# Mutational analysis of a minibinder against a Streptomyces CopG domain protein

The target is a ribbon-helix-helix CopG domain-containing protein from Streptomyces. The site considered here comprises a helical surface, a strand near the C-terminus and the adjoining loops.

Target sequence: MRADDSTARPGRLVWMDTDLWKQQVKRRAEDDGLARARSRVLEALLTAYAEGSLDAPVPAGSTFGTAERGGCRVYLAESVCERAETRWKRQEQARRGGVPGFGLLCEVLLREYAEGRVELRITAAPAGSTGSTGNTGSMAA

Starting minibinder, 64 residues: SSPVRYVRVTLTDKMLAEARAVQLRRLREALGPEEYRRAAREVEEAYRRGREGGYEFRFERRVV

Predicted starting complex, target first:
């Protein structure tokens, strides 16, 4: 059975909060059994963001600016990065804050995961729920 | 407001095996033998179905 897991995932440096990536996300990924697949967690978050099923709530700049940042090597499918960046650029232009770097997007999404607002569960997809827009309780709304 | 959202993820066979092993170990540590066997069967079925339909990365808002 051919699978998308053969997609190329070149290494790249992302400038982001090093403690978040190296410790907080690592600890949460270990709990999920994905200790060696943190990049797949980030890729899933970026995919959900690109598809509109996950928001990237950007905190106030002064509060957000206290983290120590550095180059964190990640391995991501290029198509996912491109789609996520497309939404990100539109979102940040609409907010009138300019276009912050890709690293800020990664930090926002990874913080949602590390702090428990997003959970990874490996489950079979329910029939007819693929690509849900995030309003699972109301299709009429 | 829906509190739960889903996205499919693609995992290699190696990543799947590791995730499954961790989940099964945690169930074994938390449950008695009868409950474990039922839960483990459900985990194995979920992993089998997920290979066909994709695996779900879901999220939910924390309740204040």

On the target, the helical surface includes R40, V41, A44 and L45, and the strand runs from V118 to A124. All structures and binding outcomes below come from prediction, and none has been measured. Each round mutates the reference, meaning the best design so far, and is compared with it. The first reference is the starting design, which cannot be placed on the target with confidence, so its contacts are unknown.

Round 1. S2Y alters the binder's N-terminal loop and F57N its second strand, where neither original residue has an assignable partner. Predicted binding is about the same, and the pair is not kept. Y2 rests against target R117, while N57 only grazes target D31. One aromatic ring is added as another is removed, and their separate effects cannot be resolved.

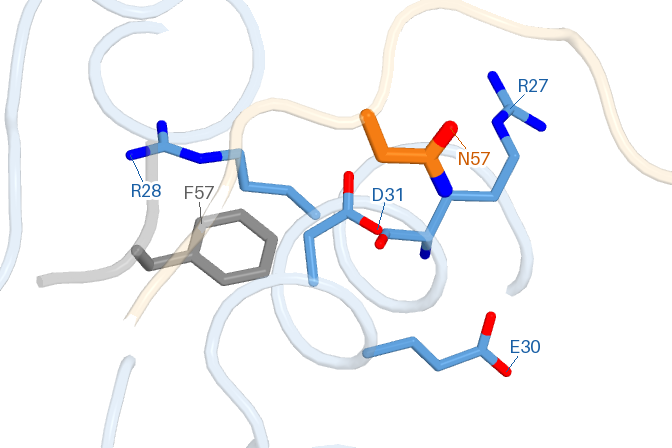
F57N near target R27, R28, E30 and D31, with the old binder overlaid on the new pose, the old side chain in gray, the new one in orange and target residues in blue. Each close-up shows one of several predicted models, with close polar atoms joined by dashes; the discussion ignores those that don't recur across predictions.

Round 2. V63I adds a methylene group to a valine in the binder's C-terminal loop that has no known contacts. The mutation is predicted to be harmless but brings no gain, so the reference stands. The binder's placement remains uncertain, and so conservative a change probably offers the target little that is new.

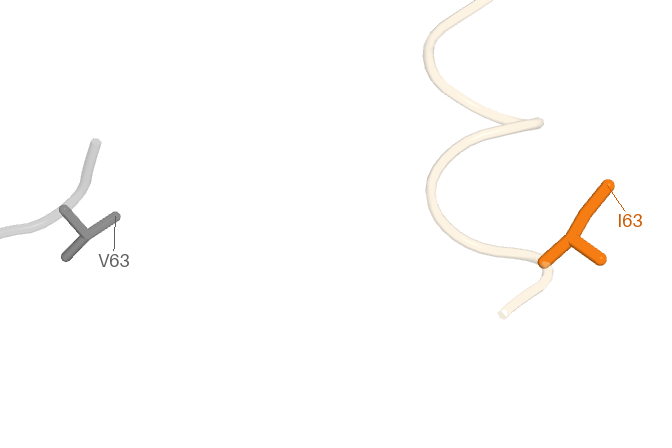
V63I, with the old binder overlaid on the new pose and no target residue near enough to draw.

Round 3. S2T in the binder's N-terminal loop is combined with R8K in its first strand, both at positions without defined contacts. The variant is predicted to bind about as well as the reference and is set aside. No reliable binding mode emerges. The hydroxyl and the positive charge are both preserved, which may be why little changes.

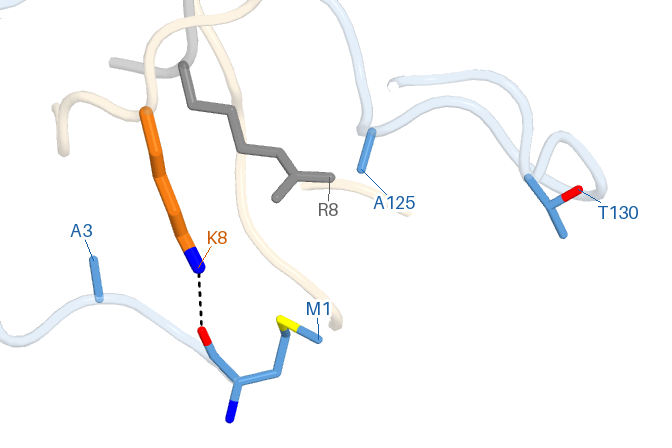
R8K, shown with target M1, A3, A125 and T130.

Round 4. R58P puts proline into the binder's second strand, replacing an arginine whose partners are unknown. Predicted binding is essentially unchanged, and arginine stays. P58 makes no consistent contact with the target. Proline lacks the backbone NH used in strand pairing, but any cost may be hard to see against a reference that is itself poorly placed.

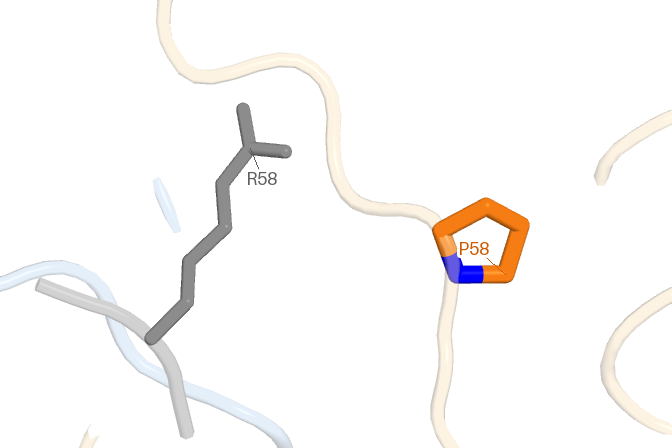
R58P, with the old binder superposed on the new pose and no target residue within drawing range.

Round 5. V7F enlarges a side chain in the binder's first strand, and M15E puts a charge into its first helix. Neither original residue has established contacts. Together the mutations are predicted to impair binding, and both are dropped. The variant has no dependable pose to explain this. Crowding by the ring or loss of the methionine's nonpolar surface could contribute, but neither mutation is tested alone.

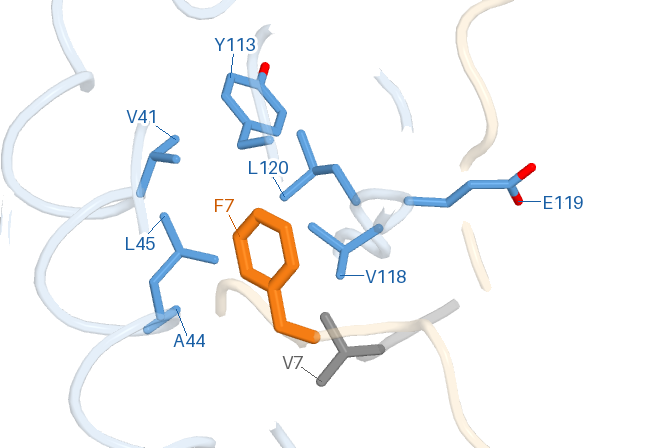
V7F among target V41, A44, L45, Y113, V118, E119 and L120, with the old binder overlaid on the new pose.

Round 6. E56D shortens an acidic side chain in the binder's second strand, where no partner is yet defined. The change is predicted to be neutral and is not carried forward. D56 lies against target R121 and T123 and forms a salt bridge with R121. The ion pair yields no evident benefit, perhaps because water competes well for exposed charges.

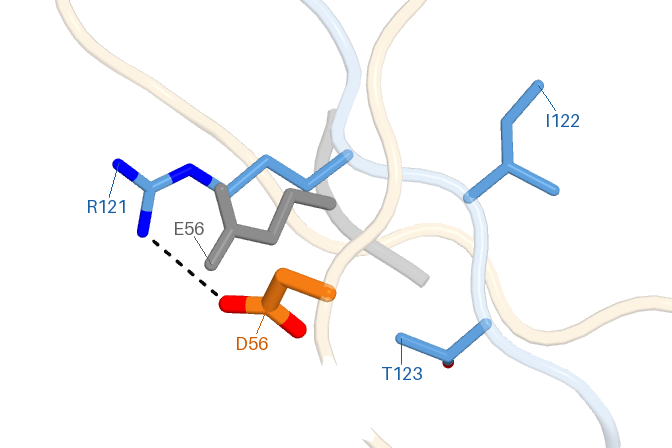
E56D beside target R121, I122 and T123, with the old binder superposed on the new pose.

Round 7. Q23E converts an amide of unknown contacts in the binder's first helix to a carboxylate. Predicted binding is weaker, so glutamine is retained. E23 cannot be located reliably against the target, leaving no contacts to account for the loss. Because the two residues are nearly the same shape, the added charge or the lost hydrogen-bond donor is a likelier cause than size.

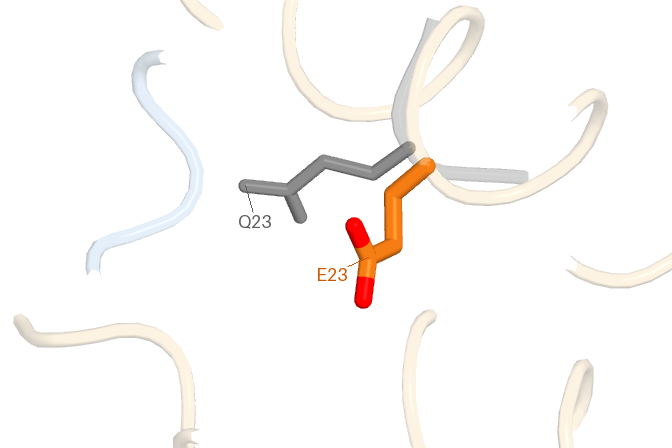
Q23E, with the old binder overlaid on the new pose and no target residue close enough to appear.

Round 8. V9S, in the loop after the binder's first strand, accompanies F57Y in its second strand. What either original residue touches is undetermined. This variant is predicted to bind more weakly and is discarded. Its placement is also unresolved. Both mutations put a hydroxyl on a formerly nonpolar position, which could make burial more costly, although the loss cannot be assigned to either.

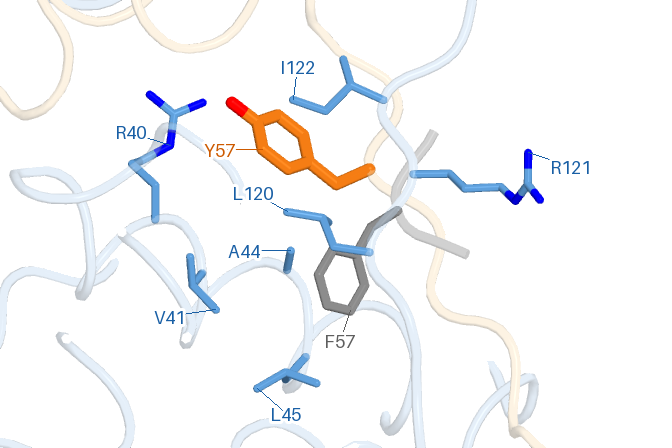
F57Y, shown with target R40, V41, A44, L45, L120, R121 and I122.

Round 9. R8Y exchanges an arginine in the binder's first strand, still without a defined partner, for an aromatic residue. The exchange is predicted to be harmless, and the reference is unchanged. Y8 sits against target R121. Tyrosine often associates well with arginine, but this contact appears too small to matter here.

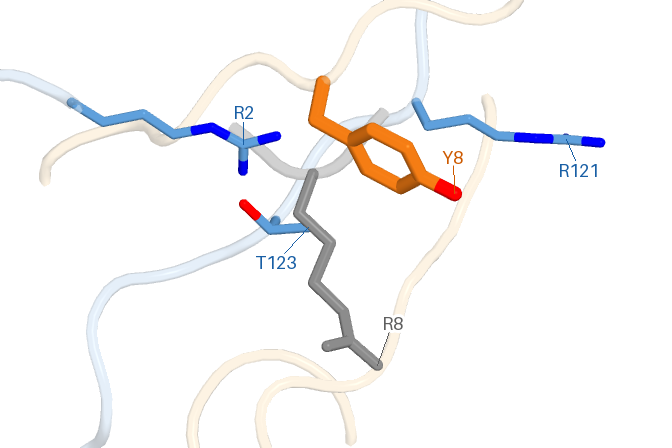
R8Y near target R2, R121 and T123, with the old binder superposed on the new pose.

Round 10. F57W enlarges the ring of a phenylalanine in the binder's second strand whose contacts are unresolved. Predicted binding is neither stronger nor weaker, and phenylalanine remains. The tryptophan variant has no trustworthy pose either, suggesting that more aromatic surface here is not enough to settle the binder.

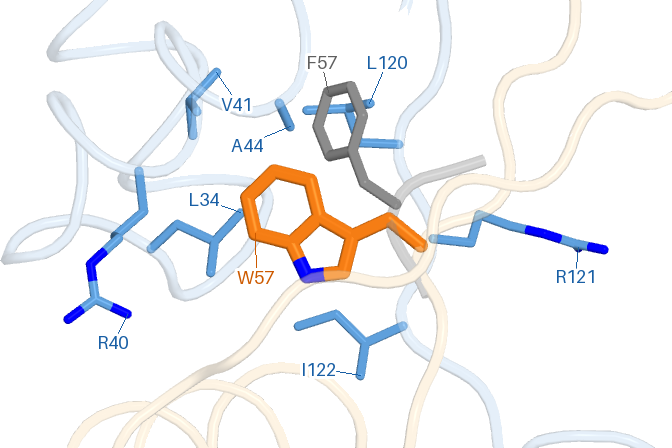
F57W, shown with target L34, R40, V41, A44, L120, R121 and I122.

Round 11. R8M replaces the binder's first-strand arginine, of unknown contacts, with a flexible uncharged side chain. No appreciable change in binding is predicted, and the mutation is not adopted. The binding mode stays uncertain. Lysine (alongside S2T), tyrosine and methionine all give similar results, so charge at this position seems not to limit the starting design.

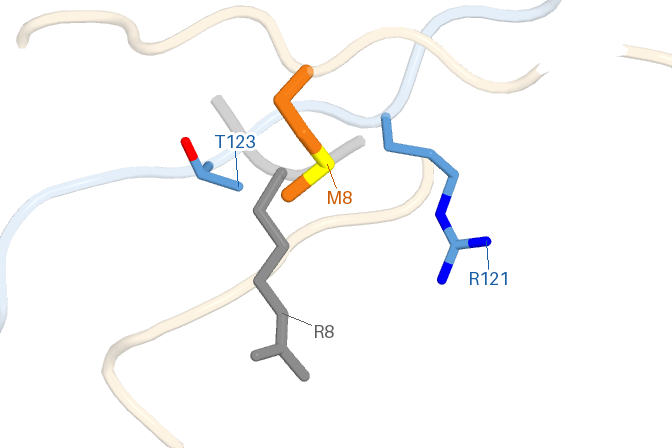
R8M near target R121 and T123, with the old binder overlaid on the new pose.

Round 12. L11W places an indole in the loop before the binder's first helix, where the leucine has no assignable contacts. The mutation is predicted to be harmful, and leucine is kept. Without a reliable pose, contacts cannot explain the result. One possibility is that tryptophan is too bulky for the space available to this loop.

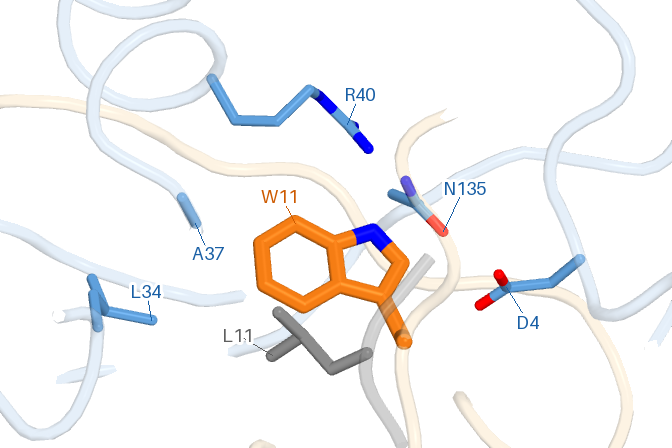
L11W among target D4, L34, A37, R40 and N135, with the old binder superposed on the new pose.

Round 13. R62W introduces tryptophan into the binder's C-terminal loop in place of an arginine with no established partner. Predicted binding stays level, and the starting design remains the reference. W62 finds no lasting contact with the target, so its large nonpolar surface presumably goes unused.

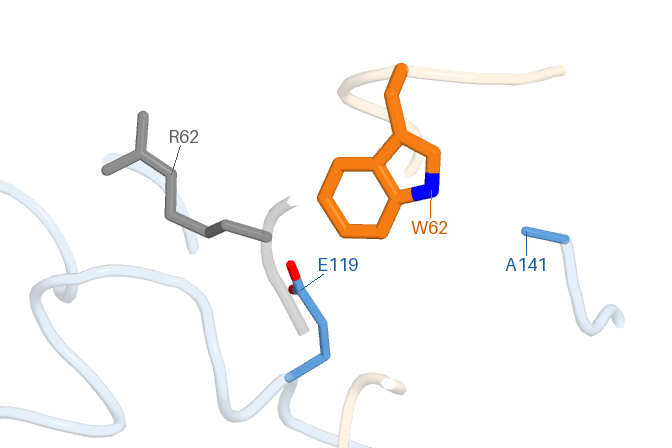
R62W with target E119 and A141, the old binder being overlaid on the new pose.

Round 14. Y47F removes the hydroxyl from a tyrosine in the binder's second helix, whose contacts are likewise unknown. The mutation is predicted to improve binding, and this design becomes the reference. F47 packs against I122 in the target strand. An isoleucine side chain offers no hydrogen-bond partner, so a purely nonpolar ring probably suits it better than one whose hydroxyl would have to shed water.

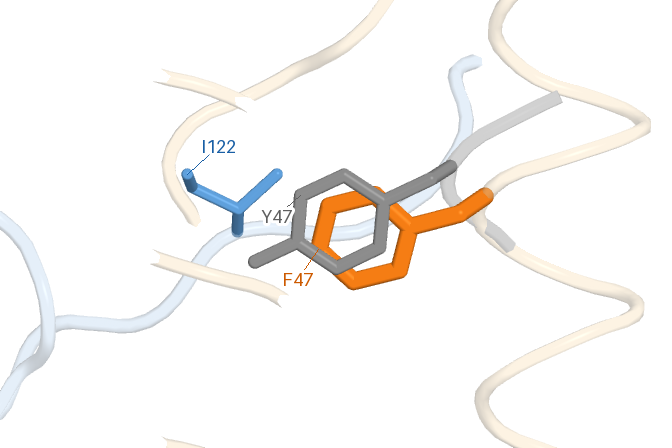
Y47F beside target I122.

Round 15. E56V changes the binder's second strand in the design carrying Y47F. There, E56 makes a main-chain hydrogen bond with the backbone of target T123 and touches target A125. The variant is predicted to bind far more tightly and takes over as the reference. V56 keeps the hydrogen bond and packs against target T123, A125 and P126. Elsewhere, binder Y6 gains contact with target P126, and binder Q23 gains a hydrogen bond to the backbone of target I122. Valine is β-branched and favors an extended backbone, so it likely steadies the strand pairing while matching this uncharged patch. Aspartate offers neither property, consistent with round 6, although that test lacked Y47F.

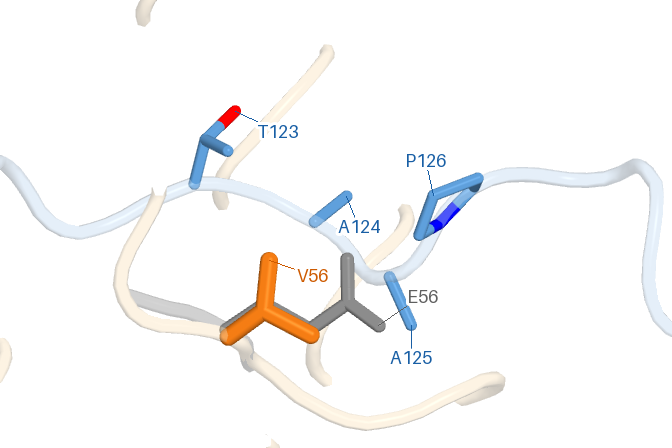
E56V alongside target T123, A124, A125 and P126.

Round 16. R5V in the binder's first strand and V22A in its first helix are added to Y47F and E56V. Beforehand, R5 touches target S53 and V22 touches target G33. Predicted binding is stronger, and both mutations enter the reference. V5 still meets S53, whereas A22 now lies against target D32. Binder R26 gains a salt bridge with D32, and binder E18 and R58 gain packing against target R36 and R121, respectively. Binder M15 loses contact with target R40, as does E18 with G33. The smaller alanine may let the helix shift toward complementary charges, and valine may stabilize the first strand, but neither contribution is isolated.

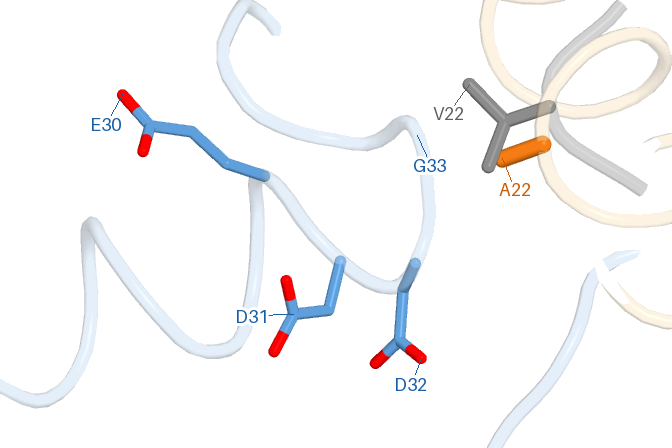
V22A beside target E30, D31, D32 and G33.

Round 17. R26H alters the binder's first helix, where R26 hydrogen-bonds to the backbone of target D31 and both packs and forms a salt bridge with target D32. The mutation is predicted to be harmless without being helpful, so arginine stays. H26 preserves the backbone bond and adds packing and another hydrogen bond with D31, but gives up the D32 contacts. The two sets of interactions appear to be roughly equivalent.

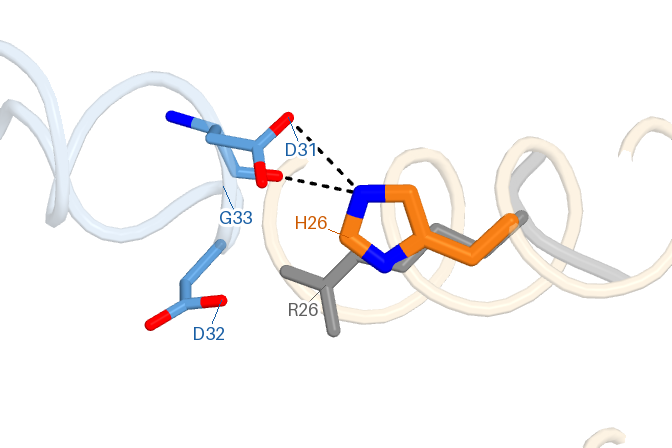
R26H beside target D31, D32 and G33.

The best design overall comes from round 16 and carries R5V, V22A, Y47F and E56V. It is predicted to bind far more tightly than the starting design, and its interface is modelled with confidence.

Final sequence: SSPVVYVRVTLTDKMLAEARAAQLRRLREALGPEEYRRAAREVEEAFRRGREGGYVFRFERRVV

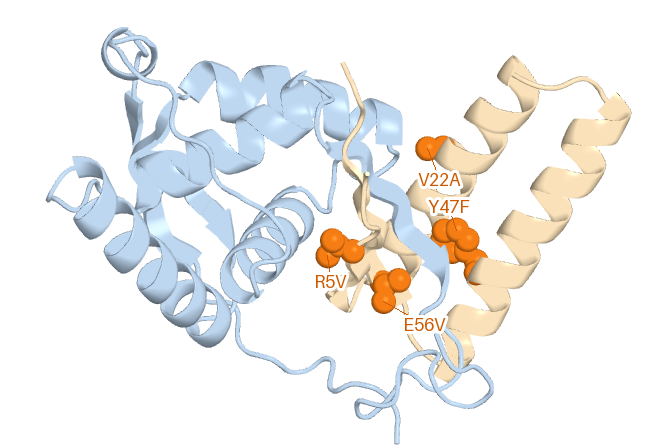
The whole final complex, with the target in pale blue, the binder in pale orange and the side chains that differ from the start as orange spheres.

The predictions favor a binder that pairs a strand with the target's and covers the nonpolar surface beside it. Binder G54, V56, R58, E60 and R62 make backbone hydrogen bonds with target A125, T123, R121, E119 and R117, respectively. Binder F57 and F59 span the target's helix and strand around A44 and L120, and binder V7 covers target A44, T47 and A48. Target I122 is surrounded by binder L11, A19, F47 and Y55. The best-supported preferences, each from a single mutation, are valine over glutamate at binder position 56 and phenylalanine over tyrosine at 47.

At the polar edge, the modelled interface has an acid at binder position 18 facing target R36 and an amide at 23 reaching the backbone of target I122. Either arginine or histidine at binder position 26 suits target D31 and D32. Valine at binder position 5 and alanine at 22 are favored as a pair. The predictions argue against tryptophan at 11, glutamate at 23, and the combinations V7F with M15E and V9S with F57Y, although these were tested only in the poorly placed starting design. Overall, they favor moderately sized nonpolar side chains at the center of the site, with charges kept to its margins.